The binder covered a largely helical, largely nonpolar surface of Stage VI sporulation protein F from Eubacteriales, where methionine, leucine, isoleucine and valine side chains lay among a few lysines. The binder was a nanobody, numbered here sequentially along its chain rather than by an antibody scheme. All structures were generated by a model, and the effects on binding were predicted by scoring them, not measured.

Target sequence: MDKNFEKMAQELLNSPAASKLSGKKSELEKLMRSPEGKTIQNMLSGQEQHIMQAVSRGDMDVIKSTVSKILQTQEGAKLAEQIMKMMQK

Starting nanobody: QVKLQESGGGLVQPGGSLRLSCASSVPVSSIFFMGWYRQAPGKQRELVAGILLFDRITYADSVKGRFTISRDDAKNTVFLQMNSLTTEDTAVYYCNAFDVAGGRGYDYWGQGTQVTVSS

Co-folded model of the target and the binder:
């Protein structure tokens, strides 16, 4: 299990804005361990700190580019759809 | 397909205020990112302020403390309150939405609204 990717996901979940996902931590961890989640972790290997810095400073060009790259894969598109459904409460 | 309509631009004196609005054809609470960019003549478009998923708000350093972004979910509208304006804020302001739907990312832009800060 890639701890850098899990750390990145935890920091997003623990942000003050993530209160809308309260109670969803286990479901998100399950998605990260799925075949789709592992494929995305491998694709982003070595970039986790750069992505987290971009999120922290609001660098939307990096964030949009990263999300778009992930979504161009079948695995990423499936994962993103599941995450977006979780957030529609 | 998301449609964005900006309003609220105009001419204002230094030190003045303007409020920009961006009406969206879809619920703003479900969009991955919605916010404002600006582009001055001869410069690159730059992020001004935005609301990310999970209601995370970001501002460019140059506008912190002077500009406030907010949204009204019932009206599907995002606002940018701009206070203490200077001539360096003169630009075309673009509403931007980055939506994630059907497993794809879509980047939508409004046509822009001119903000001119001049004596």
């Amino acid at each position: 299990m890639d701890k850098n990717f899990e750390k990145m996901a935890q920091e997003l979940l623990n942000s003050p804005a993530a209160s809308k996902l309260s109670g969803k931590k286990s479901e998100l961890e399950k998605l990260m361990r799925s075949p789709e989640g592992k494929t995305i972790q491998n694709m982003l290997s070595g970039q986790e700190q750069h992505i987290m810095q971009a999120v922290s400073r609001g660098d939307m060009d990096v964030i949009k580019s990263t999300v778009s790259k992930i979504l161009q894969t079948q695995e990423g598109a499936k994962l993103a759809e599941q995450i977006m459904k979780m957030m529609q409460k | 397909q998301v449609k964005l309509q900006e309003s609220g631009g105009g001419l204002v004196q230094p030190g003045g205020s303007l409020r920009l609005s961006c009406a969206s054809s879809v619920p703003v609470s479900s969009i991955f990112f919605m916010g404002w960019y600006r582009q001055a003549p001869g410069k690159q478009r730059e992020l001004v302020a935005g609301i990310l998923l999970f209601d995370r708000i970001t501002y460019a350093d140059s506008v912190k403390g002077r500009f406030t972004i907010s949204r009204d979910d019932a009206k599907n509208t995002v606002f940018l309150q701009m206070n203490s304006l200077t001539t360096e804020d003169t630009a075309v302001y673009y509403c931007n939405a980055f939506d994630v739907a059907g497993g794809r990312g879509y980047d939508y832009w409004g046509q822009g609204t001119q903000v001119t800060v001049s004596s």

At the outset, the nanobody's F33, L47 and L52 surrounded the target's M60, while F32 rested on its I63 and V67. In CDR2, L53 and F54 reached the target's L21, M84 and M87, and D55 formed a salt bridge with its K20. CDR3 held the target's K64 through N96, F98 and D107, and met its L71 through V100. Every mutation below was in the nanobody, and each candidate was compared with the parent sequence, the best design up to that point.

The first candidate combined F33L and L53I, at residues that lay against the target's M60 and its M84 and M87, respectively. It was predicted to leave binding about the same, and the parent sequence was kept. L33 only grazed M60, and I53 traded M84 for the target's L12. The nanobody's F32 gained M84 and M87 but lost I63, so gains and losses may have cancelled.

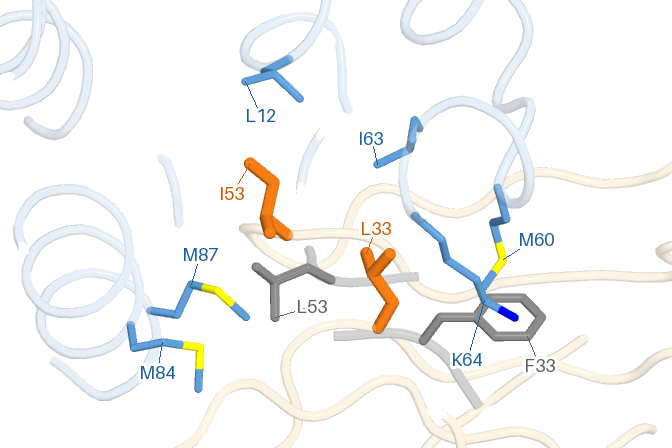
F33L and L53I near target L12, M60, M84 and M87, with old side chains in gray, new ones in orange and target residues in blue. Dashes in these pictures mark polar contacts in a single prediction; the discussion ignores those that don't recur across predictions.

R56M replaced a CDR2 arginine that merely brushed the target's S15, A17, V55 and S56. This was predicted to strengthen binding and became the parent sequence. The methionine settled against the target's L12, A17 and A18, a patch that probably suited a flexible nonpolar chain better than a charged one.

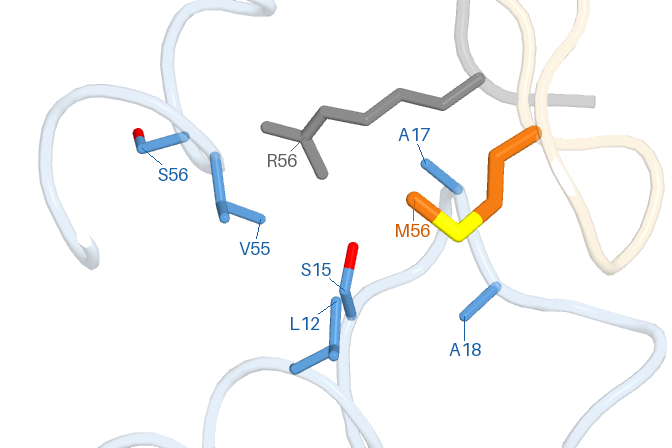
R56M beside target L12, A17, A18 and V55.

Next came I31L, L53V and V100L. I31 had no consistent target contact, L53 touched the target's M84, and V100 touched its L71 and M84. The candidate was superior by the score, and all three mutations were carried forward. L31 stayed off the target and V53 kept M84, while L100 added V67. Leucine's longer reach was a plausible cause, though it was not tested alone.

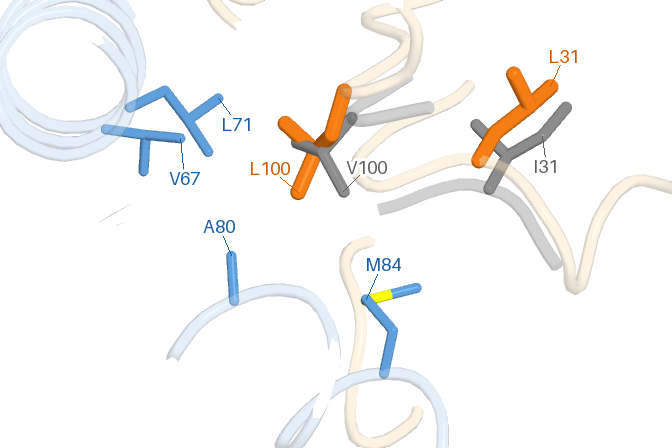
V100L and I31L, shown with target V67, L71 and M84.

F54R was paired with L100V. F54 lay against the target's L21, I83 and M87, and L100 against its V67, L71 and M84. The pair was predicted to weaken binding and was dropped. R54 brought a positive charge close to the target's K20, V100 retained only L71, and V53 lost M84. Both repulsion and poorer nonpolar packing could have contributed.

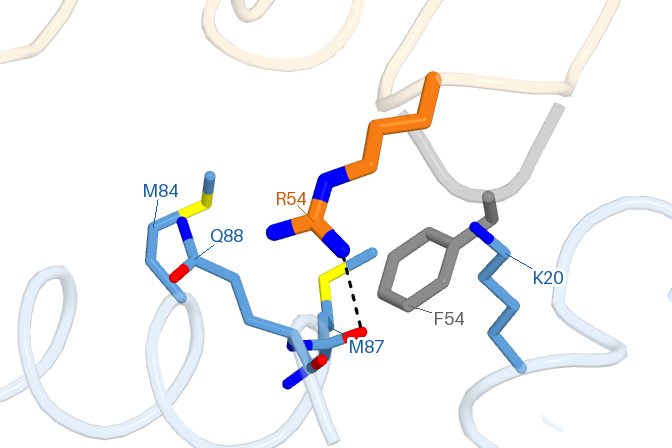
F54R near target K20 and M87, with the old binder laid onto the new pose.

Another candidate introduced F54W, M56Y and G105W. F54 occupied the target's L21, I83 and M87 patch, M56 touched its A17, and G105 skimmed its S68 and L71. The result was far inferior by the score. W54 left L21 and I83 for A17 and K20, while Y56 and W105 made hydrogen bonds to the target's S56 backbone and S68, respectively. F32 lost the target's V67, suggesting that the added bulk disturbed the fit.

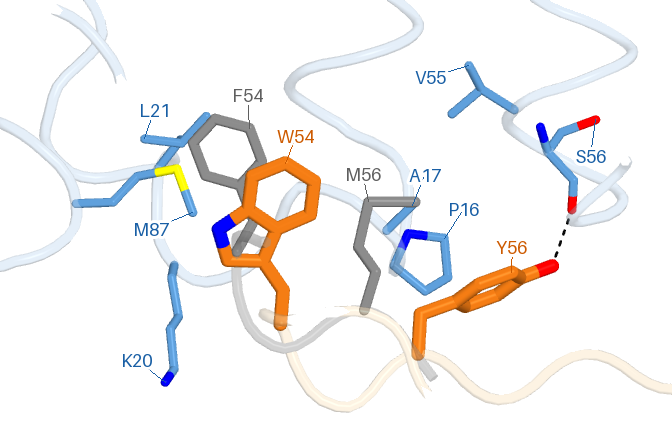
F54W and M56Y among target P16, A17, K20, S56 and M87.

F98Y and G103V altered CDR3, where F98 rested on the target's K64 and V67 and G103 was only just in reach of its L71 and Q72. Together they were predicted to weaken binding. Y98 kept its packing and added a hydrogen bond to the K64 backbone, and V103 remained peripheral. These contacts did not explain the loss.

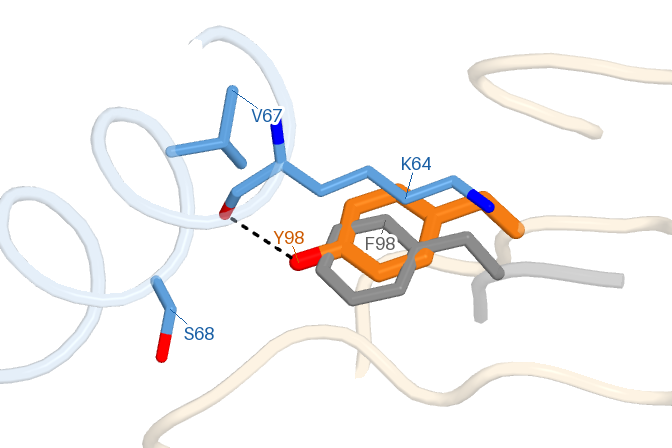
F98Y alongside target K64, V67 and S68.

F54L was tried with G105W, again changing the ring on the target's L21, I83 and M87 and the glycine near its S68 and L71. Binding was predicted to weaken sharply. L54 kept L21 and M87, and W105 hydrogen-bonded to S68, but F32 lost the target's V67 and V53 lost its M84. Both candidates containing W105 had lost that V67 contact, which cast suspicion on the tryptophan without isolating it.

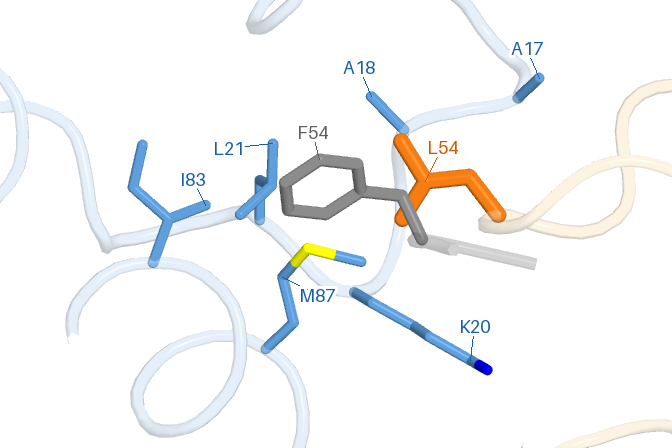
F54L with target K20, L21, I83 and M87.

F54I, T58H and G103T followed. F54 still sat on the target's L21, I83 and M87, while T58 lightly met its R57 and G58, and G103 its L71 and Q72. Superior by the score, this became the parent sequence. I54 lay against the target's A18 and L21, H58 hydrogen-bonded to the backbone of its V55 and rested on G58, and T103 stayed marginal. The nanobody's M56 also gained V55, so a better-seated CDR2 was the likeliest explanation.

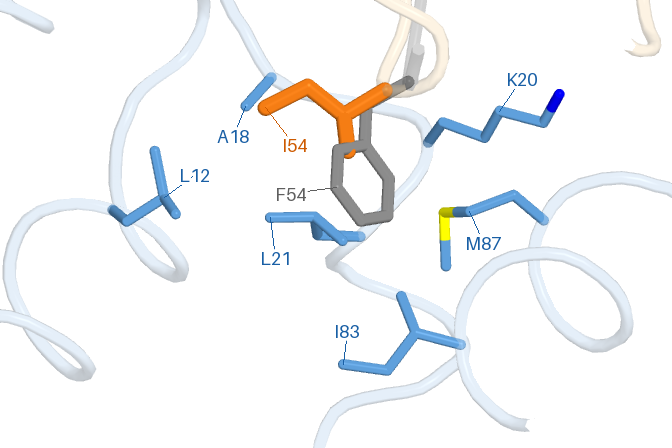
F54I amid target A18, L21, I83 and M87.

F32L, H58D and T103S changed the ring on the target's I63 and V67, the histidine bonded to its V55 backbone, and a threonine at the rim near its L71. The candidate was far inferior by the score, and the model could not place it reliably. Aspartate cannot ordinarily donate a hydrogen bond as histidine can, and leucine offers less surface than phenylalanine, but neither explanation could be checked.

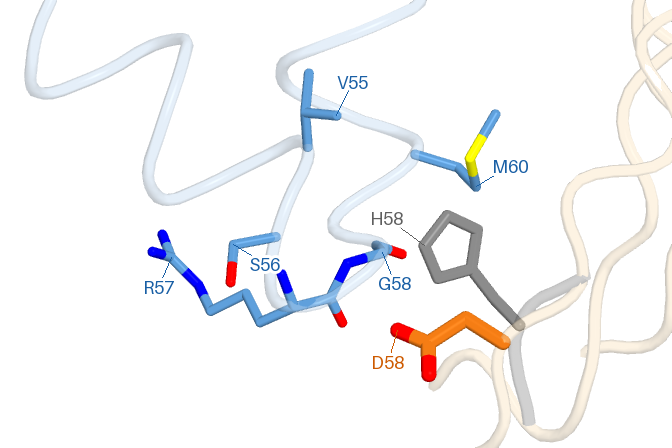
H58D near target V55, R57, G58 and M60.

L52F enlarged a residue lying against the target's M60. On its own, it was predicted to weaken binding. F52 reached the target's I63 as well, but the nanobody's I54 lost A18. The ring may have gained its contact at the cost of shifting the rest of CDR2.

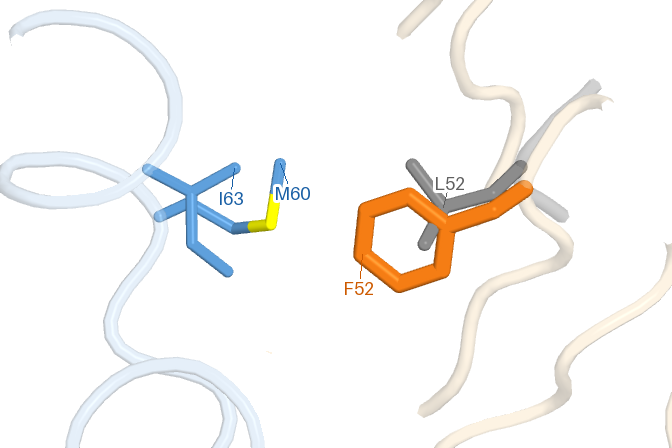
L52F next to target M60 and I63.

D55S, H58R and G102A came together. D55 lay along the target's K20, H58 engaged its V55 and G58, and G102 grazed its L71 and A77. A large weakening of binding was predicted, with no trustworthy arrangement of the complex. Both replacements of H58 had now fared badly, consistent with a need for its shape and hydrogen bond, although each came with other mutations.

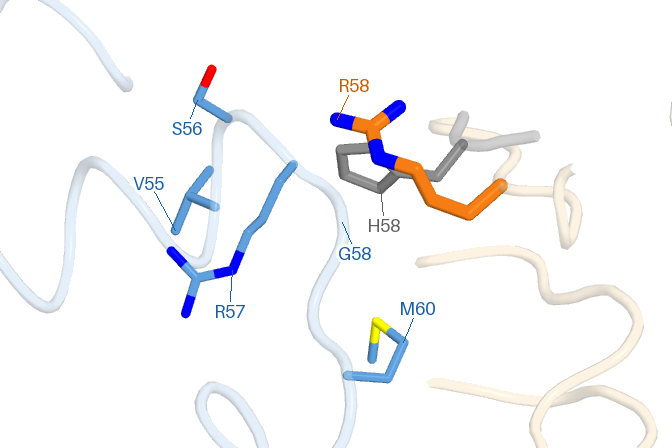
H58R with target V55, R57, G58 and M60.

F33K and T103L replaced the ring on the target's M60 and the threonine at the edge of its L71, Q72 and A77. By the score, this candidate was far inferior, and its position on the target was uncertain. Putting lysine against nonpolar M60, near the target's own K64, was a plausible liability, but L103 could not be cleared of blame.

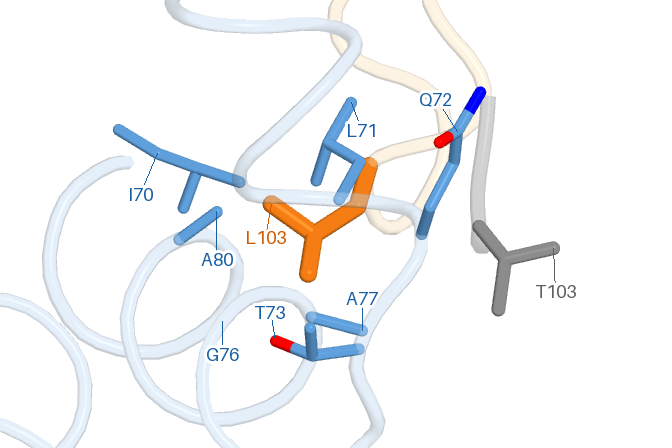
T103L near target L71, Q72 and A77, with the variant laid onto the earlier design's pose.

S30G, F33H and V53A affected a serine that brushed the target's M84 and Q88, the ring on its M60, and the valine on its M84 and M87. They were predicted to weaken binding. G30 stayed peripheral and H33 kept M60, while A53 lost M87 despite gaining a backbone hydrogen bond to the target's K20. N96 and D107 also lost contacts with the target's K64. Reduced nonpolar packing and a looser hold on that lysine may both have mattered.

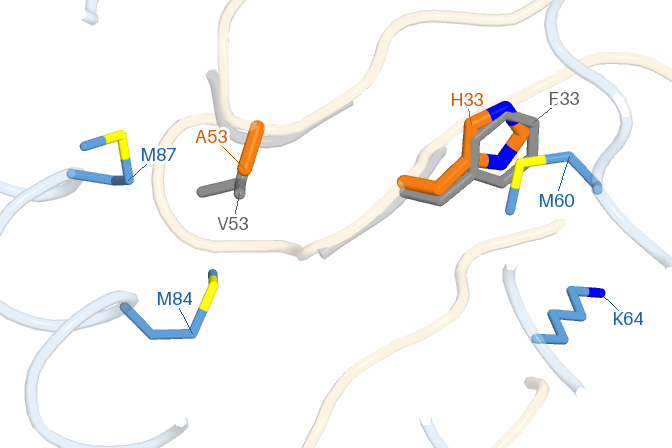
V53A and F33H with target M60, K64, M84 and M87.

V53E and I54A changed neighbors that covered the target's M84 and M87 and its A18 and L21, respectively. The pair was far inferior by the score and yielded no dependable model of the complex. A charge facing methionines and a shortened side chain beside it would both be expected to undermine nonpolar packing.

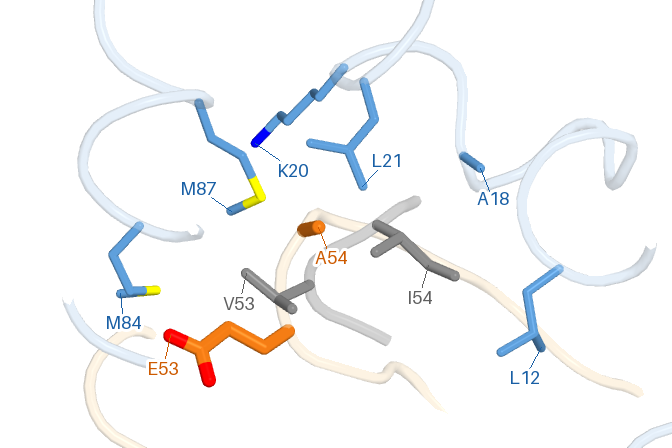
V53E and I54A by target A18, L21, M84 and M87.

M34I and D55G replaced a methionine with no persistent target contact and the aspartate lying along the target's K20. This candidate was predicted to strengthen binding and became the parent sequence. I34 stayed off the target and G55 hardly touched it, but I54 gained backbone-to-backbone hydrogen bonds with the target's S19 and K20, and L52 reached its I63. Glycine's flexibility may have let the two backbones pair, though an indirect effect of I34 remained possible.

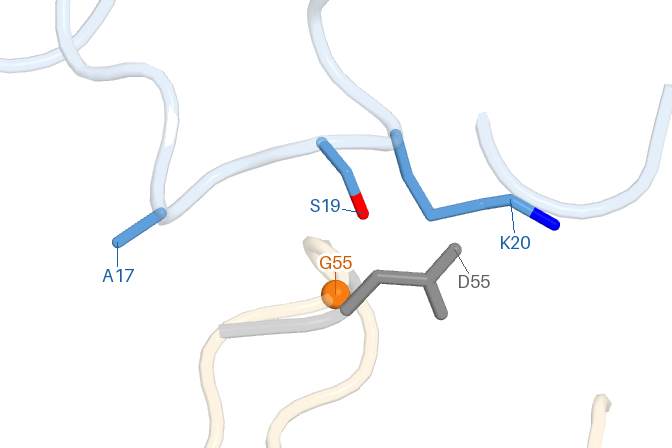
D55G beside target A17, S19 and K20.

F98H and G105K changed the ring against the target's K64 and the glycine skimming its S68 and L71. Binding was predicted to weaken greatly, and no reliable placement emerged. A more polar ring and an added positive charge may both have been poor matches for the helix bearing K64.

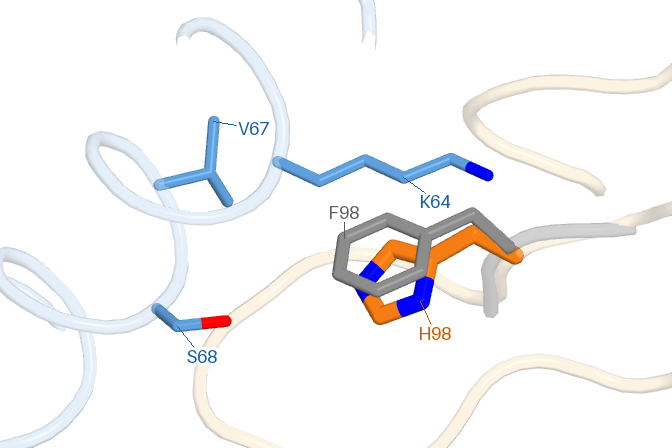
F98H near target K64, V67 and S68, with the variant laid onto the earlier design's pose.

G105S alone gave a small side chain to that glycine near the target's S68 and L71. It was inferior by the score. S105 hydrogen-bonded to S68 and F98 regained the target's V67, but L52 lost its contact with I63 and H58 with M60. As every substitution at 105 had appeared in an inferior candidate, the loop may have needed glycine's compactness or backbone freedom.

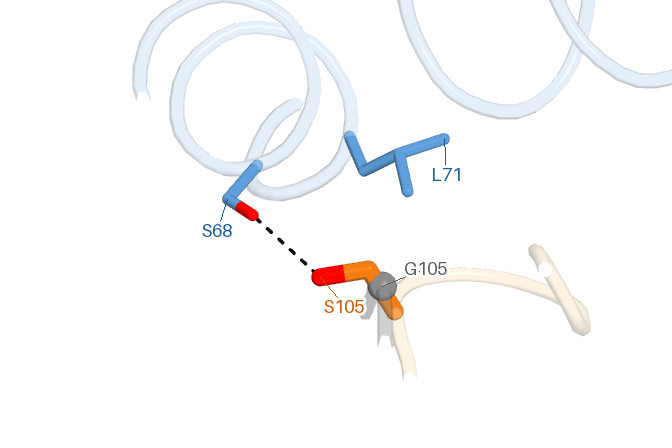
G105S next to target S68 and L71.

I54F and M56S altered residues that together covered the target's L12, A17, A18, L21 and V55 and paired with its backbone at A17, S19 and K20. They were predicted to weaken binding substantially. F54 lay against M87 instead, S56 kept only its packing against A17, and the backbone pairing vanished, as did the bond from H58 to the target's V55. These CDR2 contacts probably depended on one another.

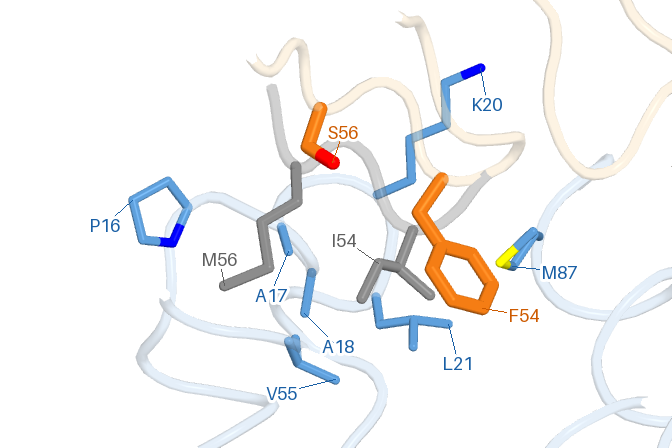
I54F and M56S among target A17, A18, L21, V55 and M87.

The best design overall was the candidate that added M34I and D55G, and it also carried I31L, L53V, F54I, R56M, T58H, V100L and G103T. It was far superior to the start by the score, and its interface was modelled with confidence.

Final nanobody: QVKLQESGGGLVQPGGSLRLSCASSVPVSSLFFIGWYRQAPGKQRELVAGILVIGMIHYADSVKGRFTISRDDAKNTVFLQMNSLTTEDTAVYYCNAFDLAGTRGYDYWGQGTQVTVSS

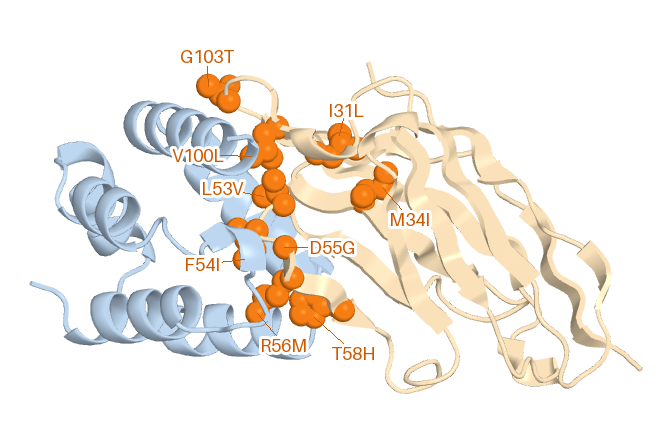
The final complex, with the target in pale blue, the binder in pale orange and side chains differing from the start as orange spheres.

The predictions favored a nonpolar CDR2 fitted closely to the target's loop around A17 to S19. That meant isoleucine at nanobody position 54 against the target's L12, A18 and L21, glycine at 55, methionine at 56 against its A17, A18 and V55, and histidine at 58 bonded to its V55 backbone. Of these, only the methionine was introduced alone. Across the target's helices, the favored design used F32 on I63 and V67, F33, L47 and L52 around M60, V53 on M84 and M87, and L100 across V67, L71 and M84. The nanobody's N96, F98 and D107 held the target's K64 through a hydrogen bond, packing and a salt bridge.

The predictions argued against phenylalanine at 52 and against replacing G105. With less certainty, because the mutations came in groups, they disfavored charges at 33, 53, 54 and 58, and a return to aromatic rings at 54. Extra hydrogen bonds often accompanied inferior candidates, so a new contact was best judged by whether the existing nonpolar packing and backbone pairing survived it.